# Designing a minibinder against Campylobacter SixA

How can a small protein cover an exposed aromatic ring while also satisfying the acidic side chains and backbone groups around it? Nonpolar surface favors burial, but polar groups need new partners when they lose their water. This site on the phosphohistidine phosphatase SixA from Campylobacter presents both demands. Every structure and binding outcome here comes from computation, with no experimental measurement.

Target sequence: MKQIYFIRHAKSEKDGKTDFDRDLSQKGKNDAKEAGKFLKKSKIKPDMIFASSAIRAAKTAKIIAGELNTKKLEFKEELYDITLDNFVNFIKKIDDKYKCVMIIAHNPTITEAAEYLSDSFITNLPTCGIFGVEFDINSFSDISEDSGEAIMFDYPKMH

Starting binder: MTKEEKLQKLWEELKPLLKKAVKILEKSEDEELKKIGKKLKAFLEKQDKTGKPRDPGKPGEEEFYIKLFSKIDPELFKELLDIFERIEEVRSQ

Predicted starting complex, target first:
Amino acid sequence: MKQIYFIRHAKSEKDGKTDFDRDLSQKGKNDAKEAGKFLKKSKIKPDMIFASSAIRAAKTAKIIAGELNTKKLEFKEELYDITLDNFVNFIKKIDDKYKCVMIIAHNPTITEAAEYLSDSFITNLPTCGIFGVEFDINSFSDISEDSGEAIMFDYPKMH
Amino acid sequence: MTKEEKLQKLWEELKPLLKKAVKILEKSEDEELKKIGKKLKAFLEKQDKTGKPRDPGKPGEEEFYIKLFSKIDPELFKELLDIFERIEEVRSQ
């Protein structure tokens, strides 16, 4: 069994030196903290958290990792401005010692990947939205279209 | 019937309702609703091709359909709510 939690970064400020450098808004920081508390309450324990290196995604991931009391966090530049095909290939290369991973990244591709892999219809993962998928596989290299079962969907406005 | 068989029958009841929603969405003046209609149509066509049993309301789908149907047709919305009430009854068994 493998699990992937697809998480869209929290709400960002409109302004920044570049798009890559746009920081979380105060609301975004609060939402990321609530997302981490929700994941902790749900007893989700990731073996690794992967995040886009863009500031808003990296900070979302740091806040969530803090709430989960874990230092297992890696930043990946390739998760910024990534195609669906490359996102799927990234997942296929995840070390198989991991059973449960979280990936914090960007729309539209994070929504597209979640739908593609789980045979789900959600149209949009909101900022700080969490979409969990479980796969009956022994290796991440075996993921494919519709190979996963959706097990979770949560976001701030559901509260 | 088993719980799984009951849920599958409810999926077969839900699909025609979603197809009716697609027809309304395709004619909408709202460009975002039209885009949703195109995505929903493609999803339903894929479901018909695979023929696999499907849970009638995966995580997040019920809330999404409720919001969508409340915007497009009051009678379809009533039908949707009835189906999801019955799904919940089966799941609570």

The binder has 93 residues, and every residue numbered above 100 belongs to the target. Initially, K39, L40 and F43 on binder helix 2 join F64 and Y65 on helix 3 around F121, in a target loop. E61 hydrogen-bonds to that residue's backbone. K39 pairs with E115, K46 with E145 and D146, and Q47, R54 and K58 converge on D119.

Each trial mutates the working design, meaning the best design so far.

## Trial 1: E4Q, Q47N, Y65F

Problem: What follows from neutralizing E4, shortening Q47 and removing the hydroxyl of Y65?

Solution: The set is predicted to be harmless, but without a gain it is not kept. F65 still rests against F121, suggesting that the ring suffices. N47 loses the hydrogen bond to D119, and K58 trades its backbone bonds for packing on S120. Position 4 has no steady contact.

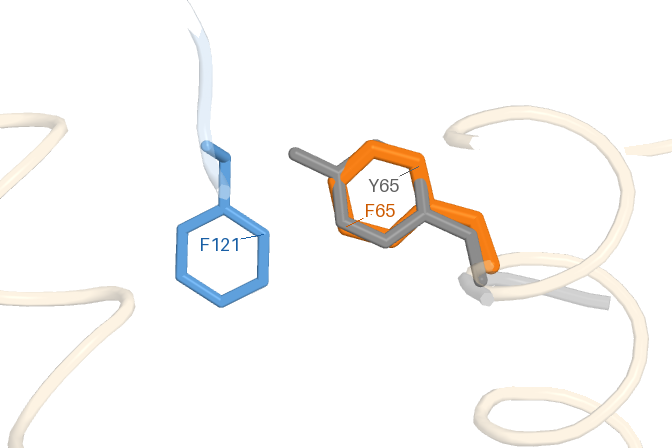
Y65F beside target F121, with the old side chain gray, the new one orange and target residues blue. Dashes in these pictures mark polar contacts in a single prediction; the discussion ignores those that don't recur across predictions.

## Trial 2: K19R, F64Y, Y65F

Problem: How does moving a hydroxyl from ring 65 to ring 64 fare, with arginine at 19?

Solution: The modelled interaction gets stronger, and all three mutations enter the working design. Both rings keep their partners, F121 and, for position 64, T123. R19 in helix 1 makes no lasting contact, while K39 loses its salt bridge and K58 a backbone bond. These contacts do not explain the gain.

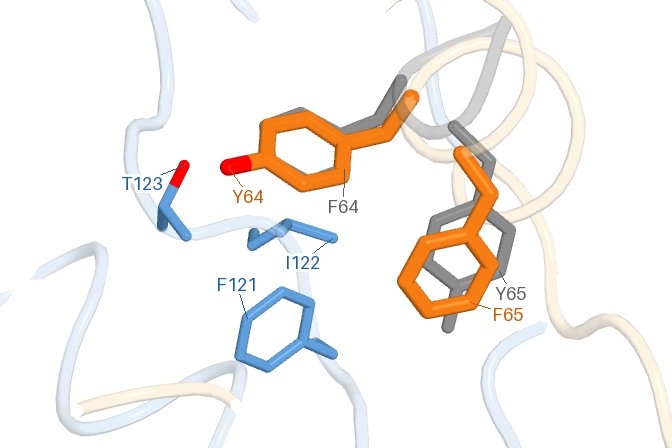
F64Y and Y65F with target F121, I122 and T123.

## Trial 3: R54H, E63D, Q93E

Problem: What happens with histidine at loop position 54, a shorter acid at 63 and a terminal glutamate?

Solution: This is a far poorer predicted binder, with no reliable placement on the target. R54 had bound both the backbone and carboxylate of D119, a double role that shorter, mostly neutral histidine probably fills badly. E63 had only grazed Y155, and Q93 had no steady partner.

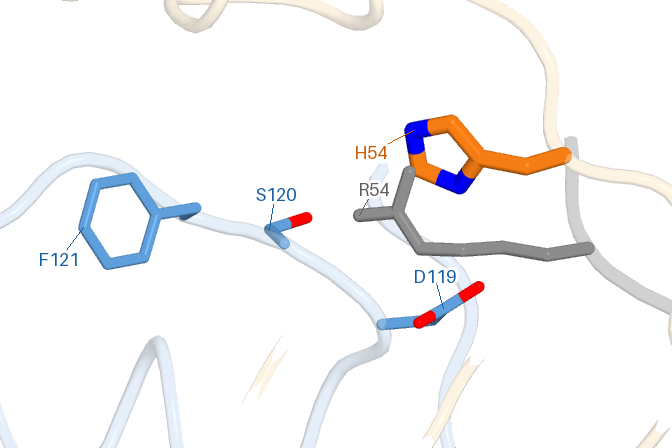
R54H near target D119, S120 and F121.

## Trial 4: K46N, K58V, Y64M

Problem: What comes of neutralizing two lysines and exchanging ring 64 for methionine?

Solution: Predicted binding falls sharply, and the binder's position becomes uncertain. K46 had bridged D119, E145 and D146, K58 had met S118 and D119, and Y64 had covered F121 and T123. Lost charge, lost aromatic packing or both could be responsible.

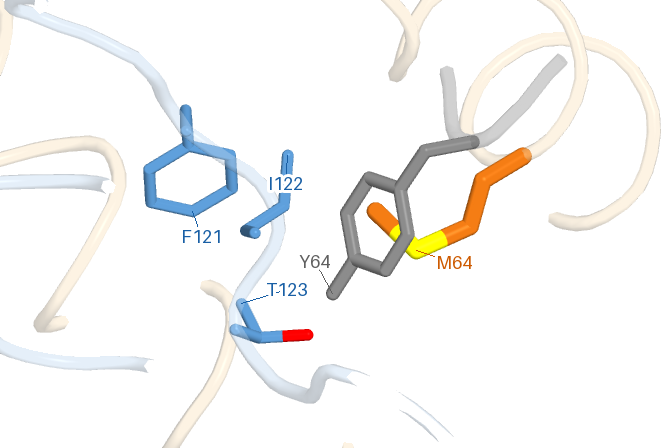
Y64M laid onto the earlier pose, by target F121, I122 and T123.

## Trial 5: K46Y, D55R, Y64H

Problem: Suppose helix 2 gives up a positive charge, the loop gains one, and ring 64 becomes histidine?

Solution: The modelled interaction gets much weaker, without a dependable bound structure. Tyrosine cannot reproduce the salt bridges of K46, and histidine offers F121 a smaller, more polar ring. Arginine at 55, previously a position without steady contact, apparently fails to compensate.

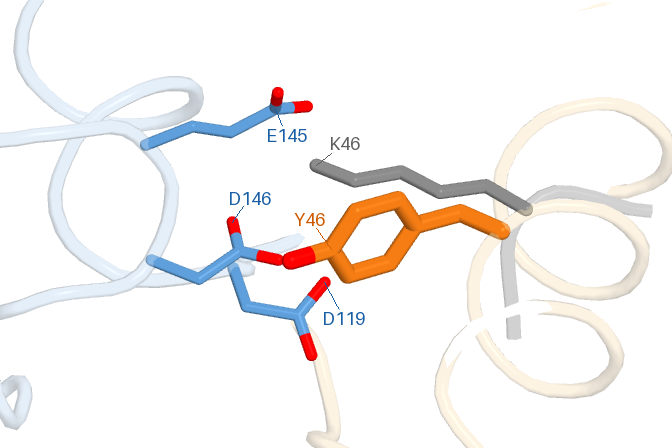
K46Y overlaid on the earlier pose, among target D119, E145 and D146.

## Trial 6: R19K, Q47R, I87M

Problem: How does arginine beside D119 fare, together with conservative mutations in helices 1 and 4?

Solution: The combination is predicted to impair binding severely, and no trustworthy complex emerges. Of the replaced residues, only Q47 had a steady contact, its hydrogen bond to D119. Arginine may crowd an acid already attended by K46, R54 and K58.

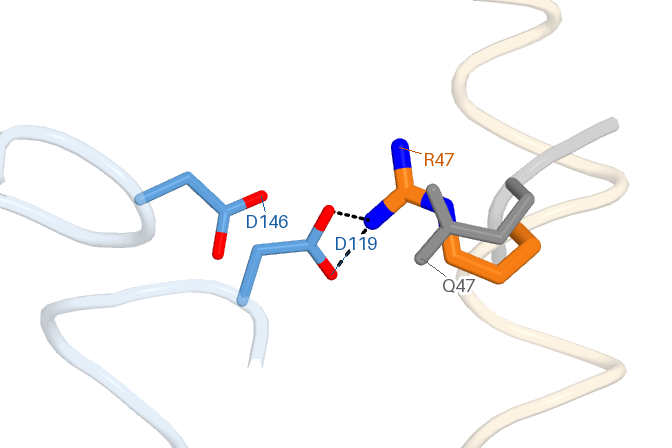
Q47R with target D119 and D146.

## Trial 7: L40Y, E61F, F65I

Problem: What results from adding two rings around F121 and removing another?

Solution: The variant is a much poorer predicted binder and cannot be placed reliably. All three original residues lay against F121. The side chain of F61 cannot hydrogen-bond to its backbone, and Y40 and I65 probably distort the pocket, but the effects cannot be separated.

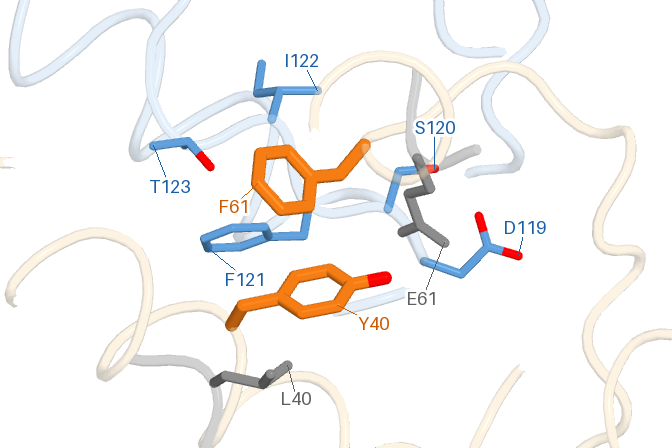
E61F and L40Y along target residues D119 to T123.

## Trial 8: E63D, E88K, Q93E

Problem: What do E63D and Q93E do alongside a charge reversal in helix 4?

Solution: The trio is predicted to be helpful and joins the working design. D63 brushes M158 where E63 brushed Y155, and positions 88 and 93 lack steady partners, so the contacts offer no clear explanation. Because two of these mutations also appear in trial 3, R54H becomes the likely cause of that loss.

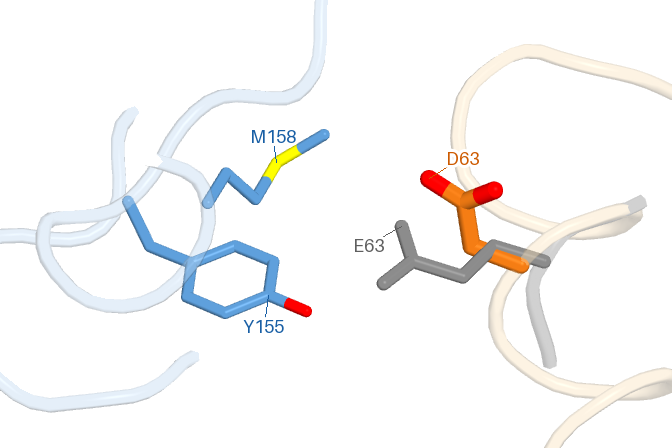
E63D near target Y155 and M158.

## Trial 9: Q47H, Y64F, F77Y

Problem: What is the effect of histidine at 47, with a hydroxyl removed at 64 and added at 77?

Solution: Predicted binding improves, and all three mutations are carried forward. H47 preserves the hydrogen bond to D119. F64 gives up a hydrogen bond to T123 but still packs there and on F121. K39 regains E115 and leans on T123, K58 releases S118, and Y77 in helix 4 has no steady contact. No single mutation can take the credit.

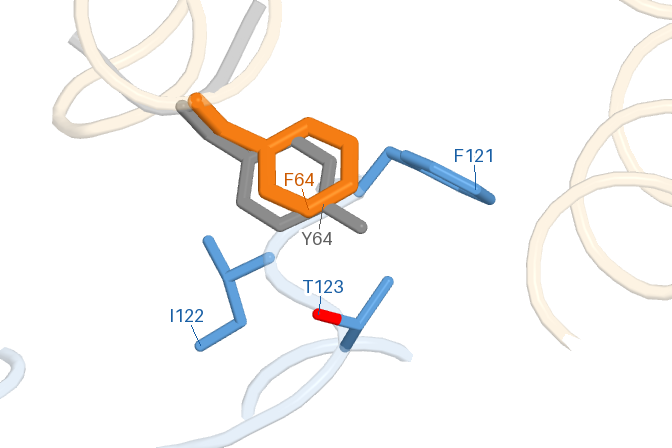
Y64F beside target F121, I122 and T123.

## Trial 10: E12Q, E61D, I87V

Problem: How does the design respond to shortening residues 61 and 87 and neutralizing E12?

Solution: The modelled interaction weakens greatly. D61, in helix 3, loses both the backbone hydrogen bond and the packing that E61 made with F121, while positions 12 and 87 remain without partners. Aspartate probably falls short. New contacts from D63 to Y155 and K58 to S118 do not make up the difference.

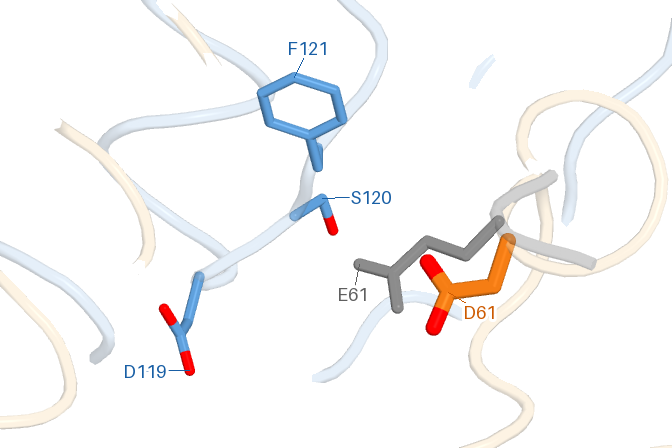
E61D with target D119, S120 and F121.

## Trial 11: H47Q, D55A, F64Y

Problem: What if Q47 and Y64 return while the loop loses an acid?

Solution: The result is a poorer predicted binder. Q47 still bonds to D119, and position 55 stays unengaged. Y64, however, leaves F121 to lie against T123, N124, F153 and Y155, and E61 loses its backbone bond. Broader contact may be poor payment for a looser hold on F121.

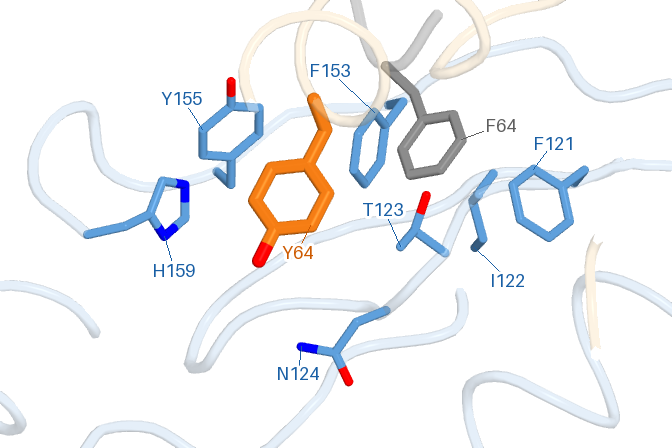
F64Y among target F121, T123, N124, F153 and Y155.

## Trial 12: K39Y, R54D, K58E

Problem: What happens when three basic residues become a tyrosine and two acids?

Solution: The mutations are predicted to be very harmful, leaving no convincing bound arrangement. Tyrosine cannot replace the salt bridge from K39 to E115. R54 and K58 had both contacted D119, which would likely repel their acidic replacements.

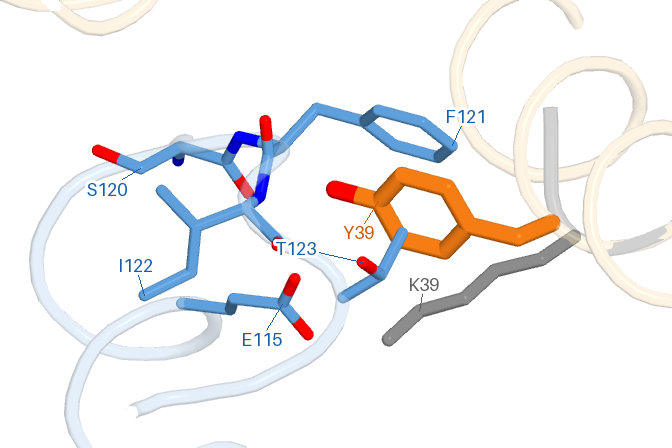
K39Y superimposed on the earlier pose, near target E115, F121 and T123.

## Trial 13: H47Q, R54H, F64Y

Problem: How do Q47 and Y64 fare in the company of histidine at 54?

Solution: Predicted binding drops steeply. Q47 and H54 both hydrogen-bond to D119, but the salt bridge and backbone bond of R54 disappear. As in trial 11, Y64 leaves F121 and E61 loses its backbone bond. The larger loss here suggests an added cost from R54H.

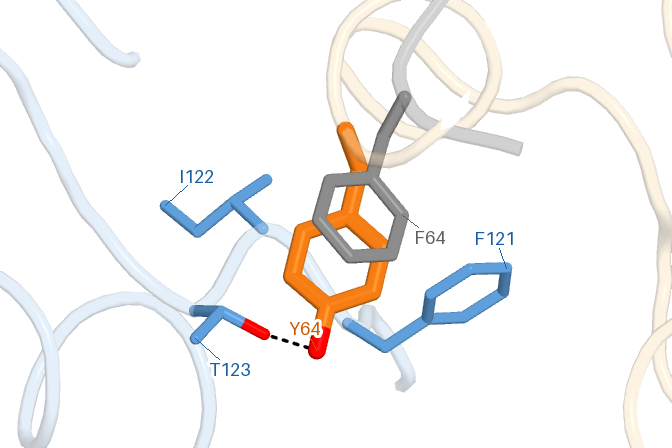
F64Y next to target F121, I122 and T123.

## Trial 14: L17V, R54H, G57D

Problem: What does H54 do with a new loop acid and a smaller residue in helix 1?

Solution: The modelled interaction gets weaker. H54 bonds to both the backbone and side chain of D119 but forms no salt bridge, and neither V17 nor D57 steadily touches the target. F43 and K58 gain contacts, which may soften the loss of positive charge.

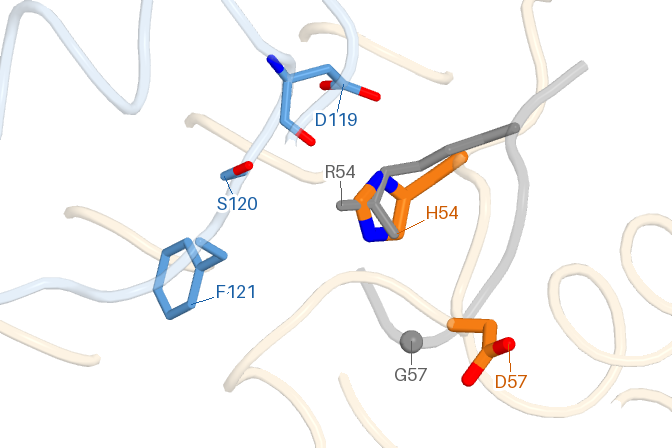
R54H and G57D with target D119, S120 and F121.

## Trial 15: E4Q, H47R, D48E

Problem: What follows from arginine at 47, a longer acid beside it and an amide at 4?

Solution: This set is predicted to impair binding greatly. R47 replaces the hydrogen bond to D119 with a salt bridge, but K46 loses its own bridge to that acid, K39 loses E115, and E61 stops packing against F121. Positions 4 and 48 have no steady contacts. Arginine seems to disrupt its neighbors, consistent with trial 6.

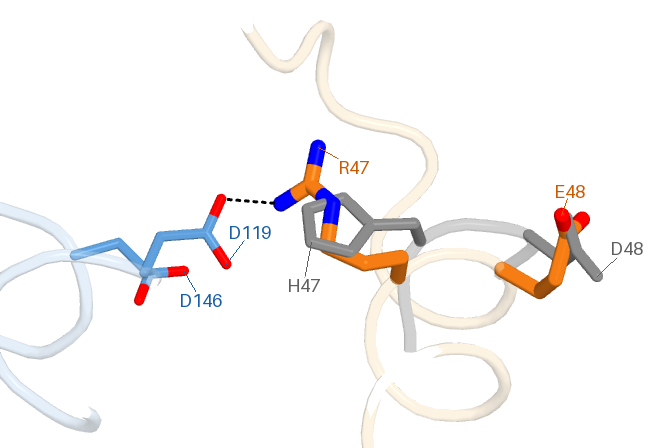
H47R and D48E near target D119 and D146.

## Trial 16: L40M, F43Y, K46Y

Problem: How does helix 2 fare with a methionine and two tyrosines facing the target?

Solution: It gives a far poorer predicted binder whose placement is unresolved. L40 and F43 had pressed against F121, and K46 had paired with three acids. Losing that charge is a plausible cause, as in trial 5, though altered packing may contribute.

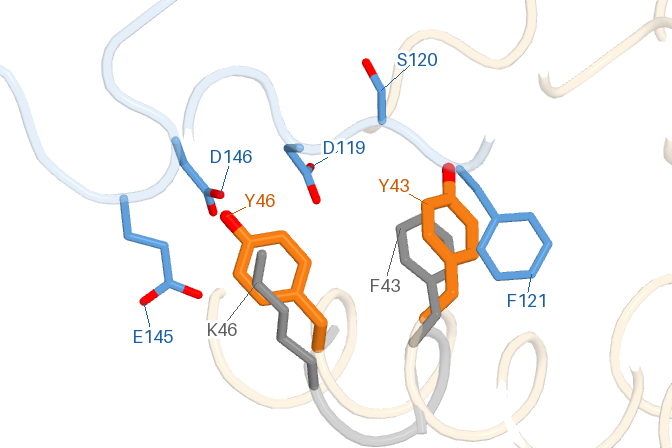
K46Y and F43Y laid onto the earlier pose, with target D119, F121, E145 and D146.

## Trial 17: F43M, R54H, F65S

Problem: What comes of exchanging two rings for methionine and serine, along with H54?

Solution: The modelled interaction becomes far weaker, with no settled binding geometry. F43 and F65 had both enclosed F121, and small, polar serine in particular would probably leave a gap. The arginine that paired with D119 is gone too.

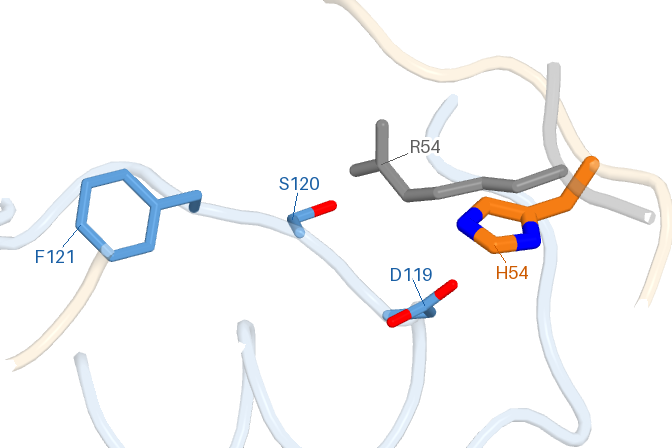
R54H overlaid on the earlier pose, beside target D119, S120 and F121.

## Trial 18: F43L, R54S, G60L

Problem: What if residues 43 and 54 shrink while a loop glycine grows?

Solution: The changes are predicted to be highly harmful, and no credible complex is found. Leucine offers F121 no ring, and serine lacks the reach and charge that R54 brought to D119. G60 only skimmed F153, but replacing it may restrict the loop.

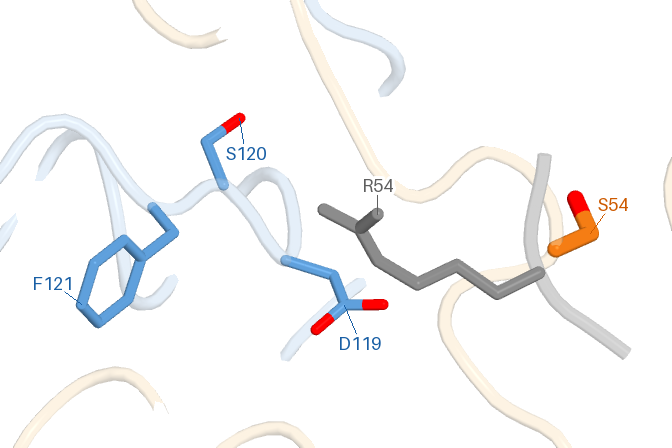
R54S superimposed on the earlier pose, by target D119, S120 and F121.

## The final design and what the target wants

The best design comes from trial 9 and is a far better predicted binder than the start. It carries K19R, Q47H, E63D, Y65F, F77Y, E88K and Q93E.

Final sequence: MTKEEKLQKLWEELKPLLRKAVKILEKSEDEELKKIGKKLKAFLEKHDKTGKPRDPGKPGEEDFFIKLFSKIDPELYKELLDIFERIKEVRSE

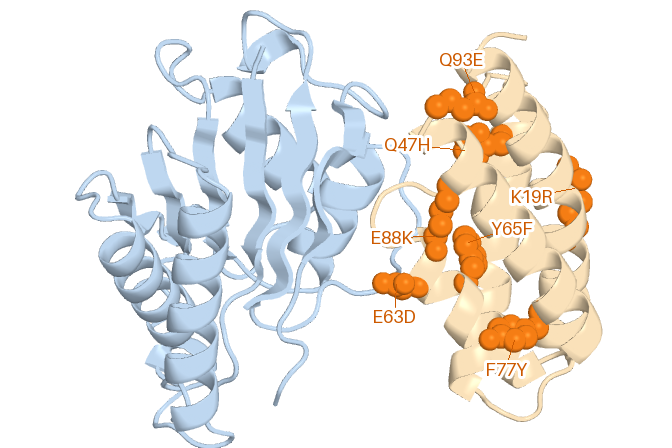
The final complex, with the target pale blue, the binder pale orange and side chains that differ from the start as orange spheres.

The predictions favor a nonpolar pocket for target F121, built from binder L40 and phenylalanines at 43, 64 and 65, with a glutamate at 61 long enough to reach the target backbone. Tyrosine at 64 appears in one improved design but slips off F121 in later variants. P59, never mutated, covers target strand residues A150, I151 and M152.

Around this core, they favor well-placed positive charges: K39 for E115, K46 for D119, E145 and D146, and R54 for D119, with K58 packed alongside. Position 47 suits a moderately sized hydrogen-bonding residue, histidine or glutamine.

Because the mutations come in groups, each preference is an inference. Taken together, the predictions argue against shortening E61, replacing K46 or R54, stripping rings from the F121 pocket, facing D119 with acids, or crowding it with another arginine at 47.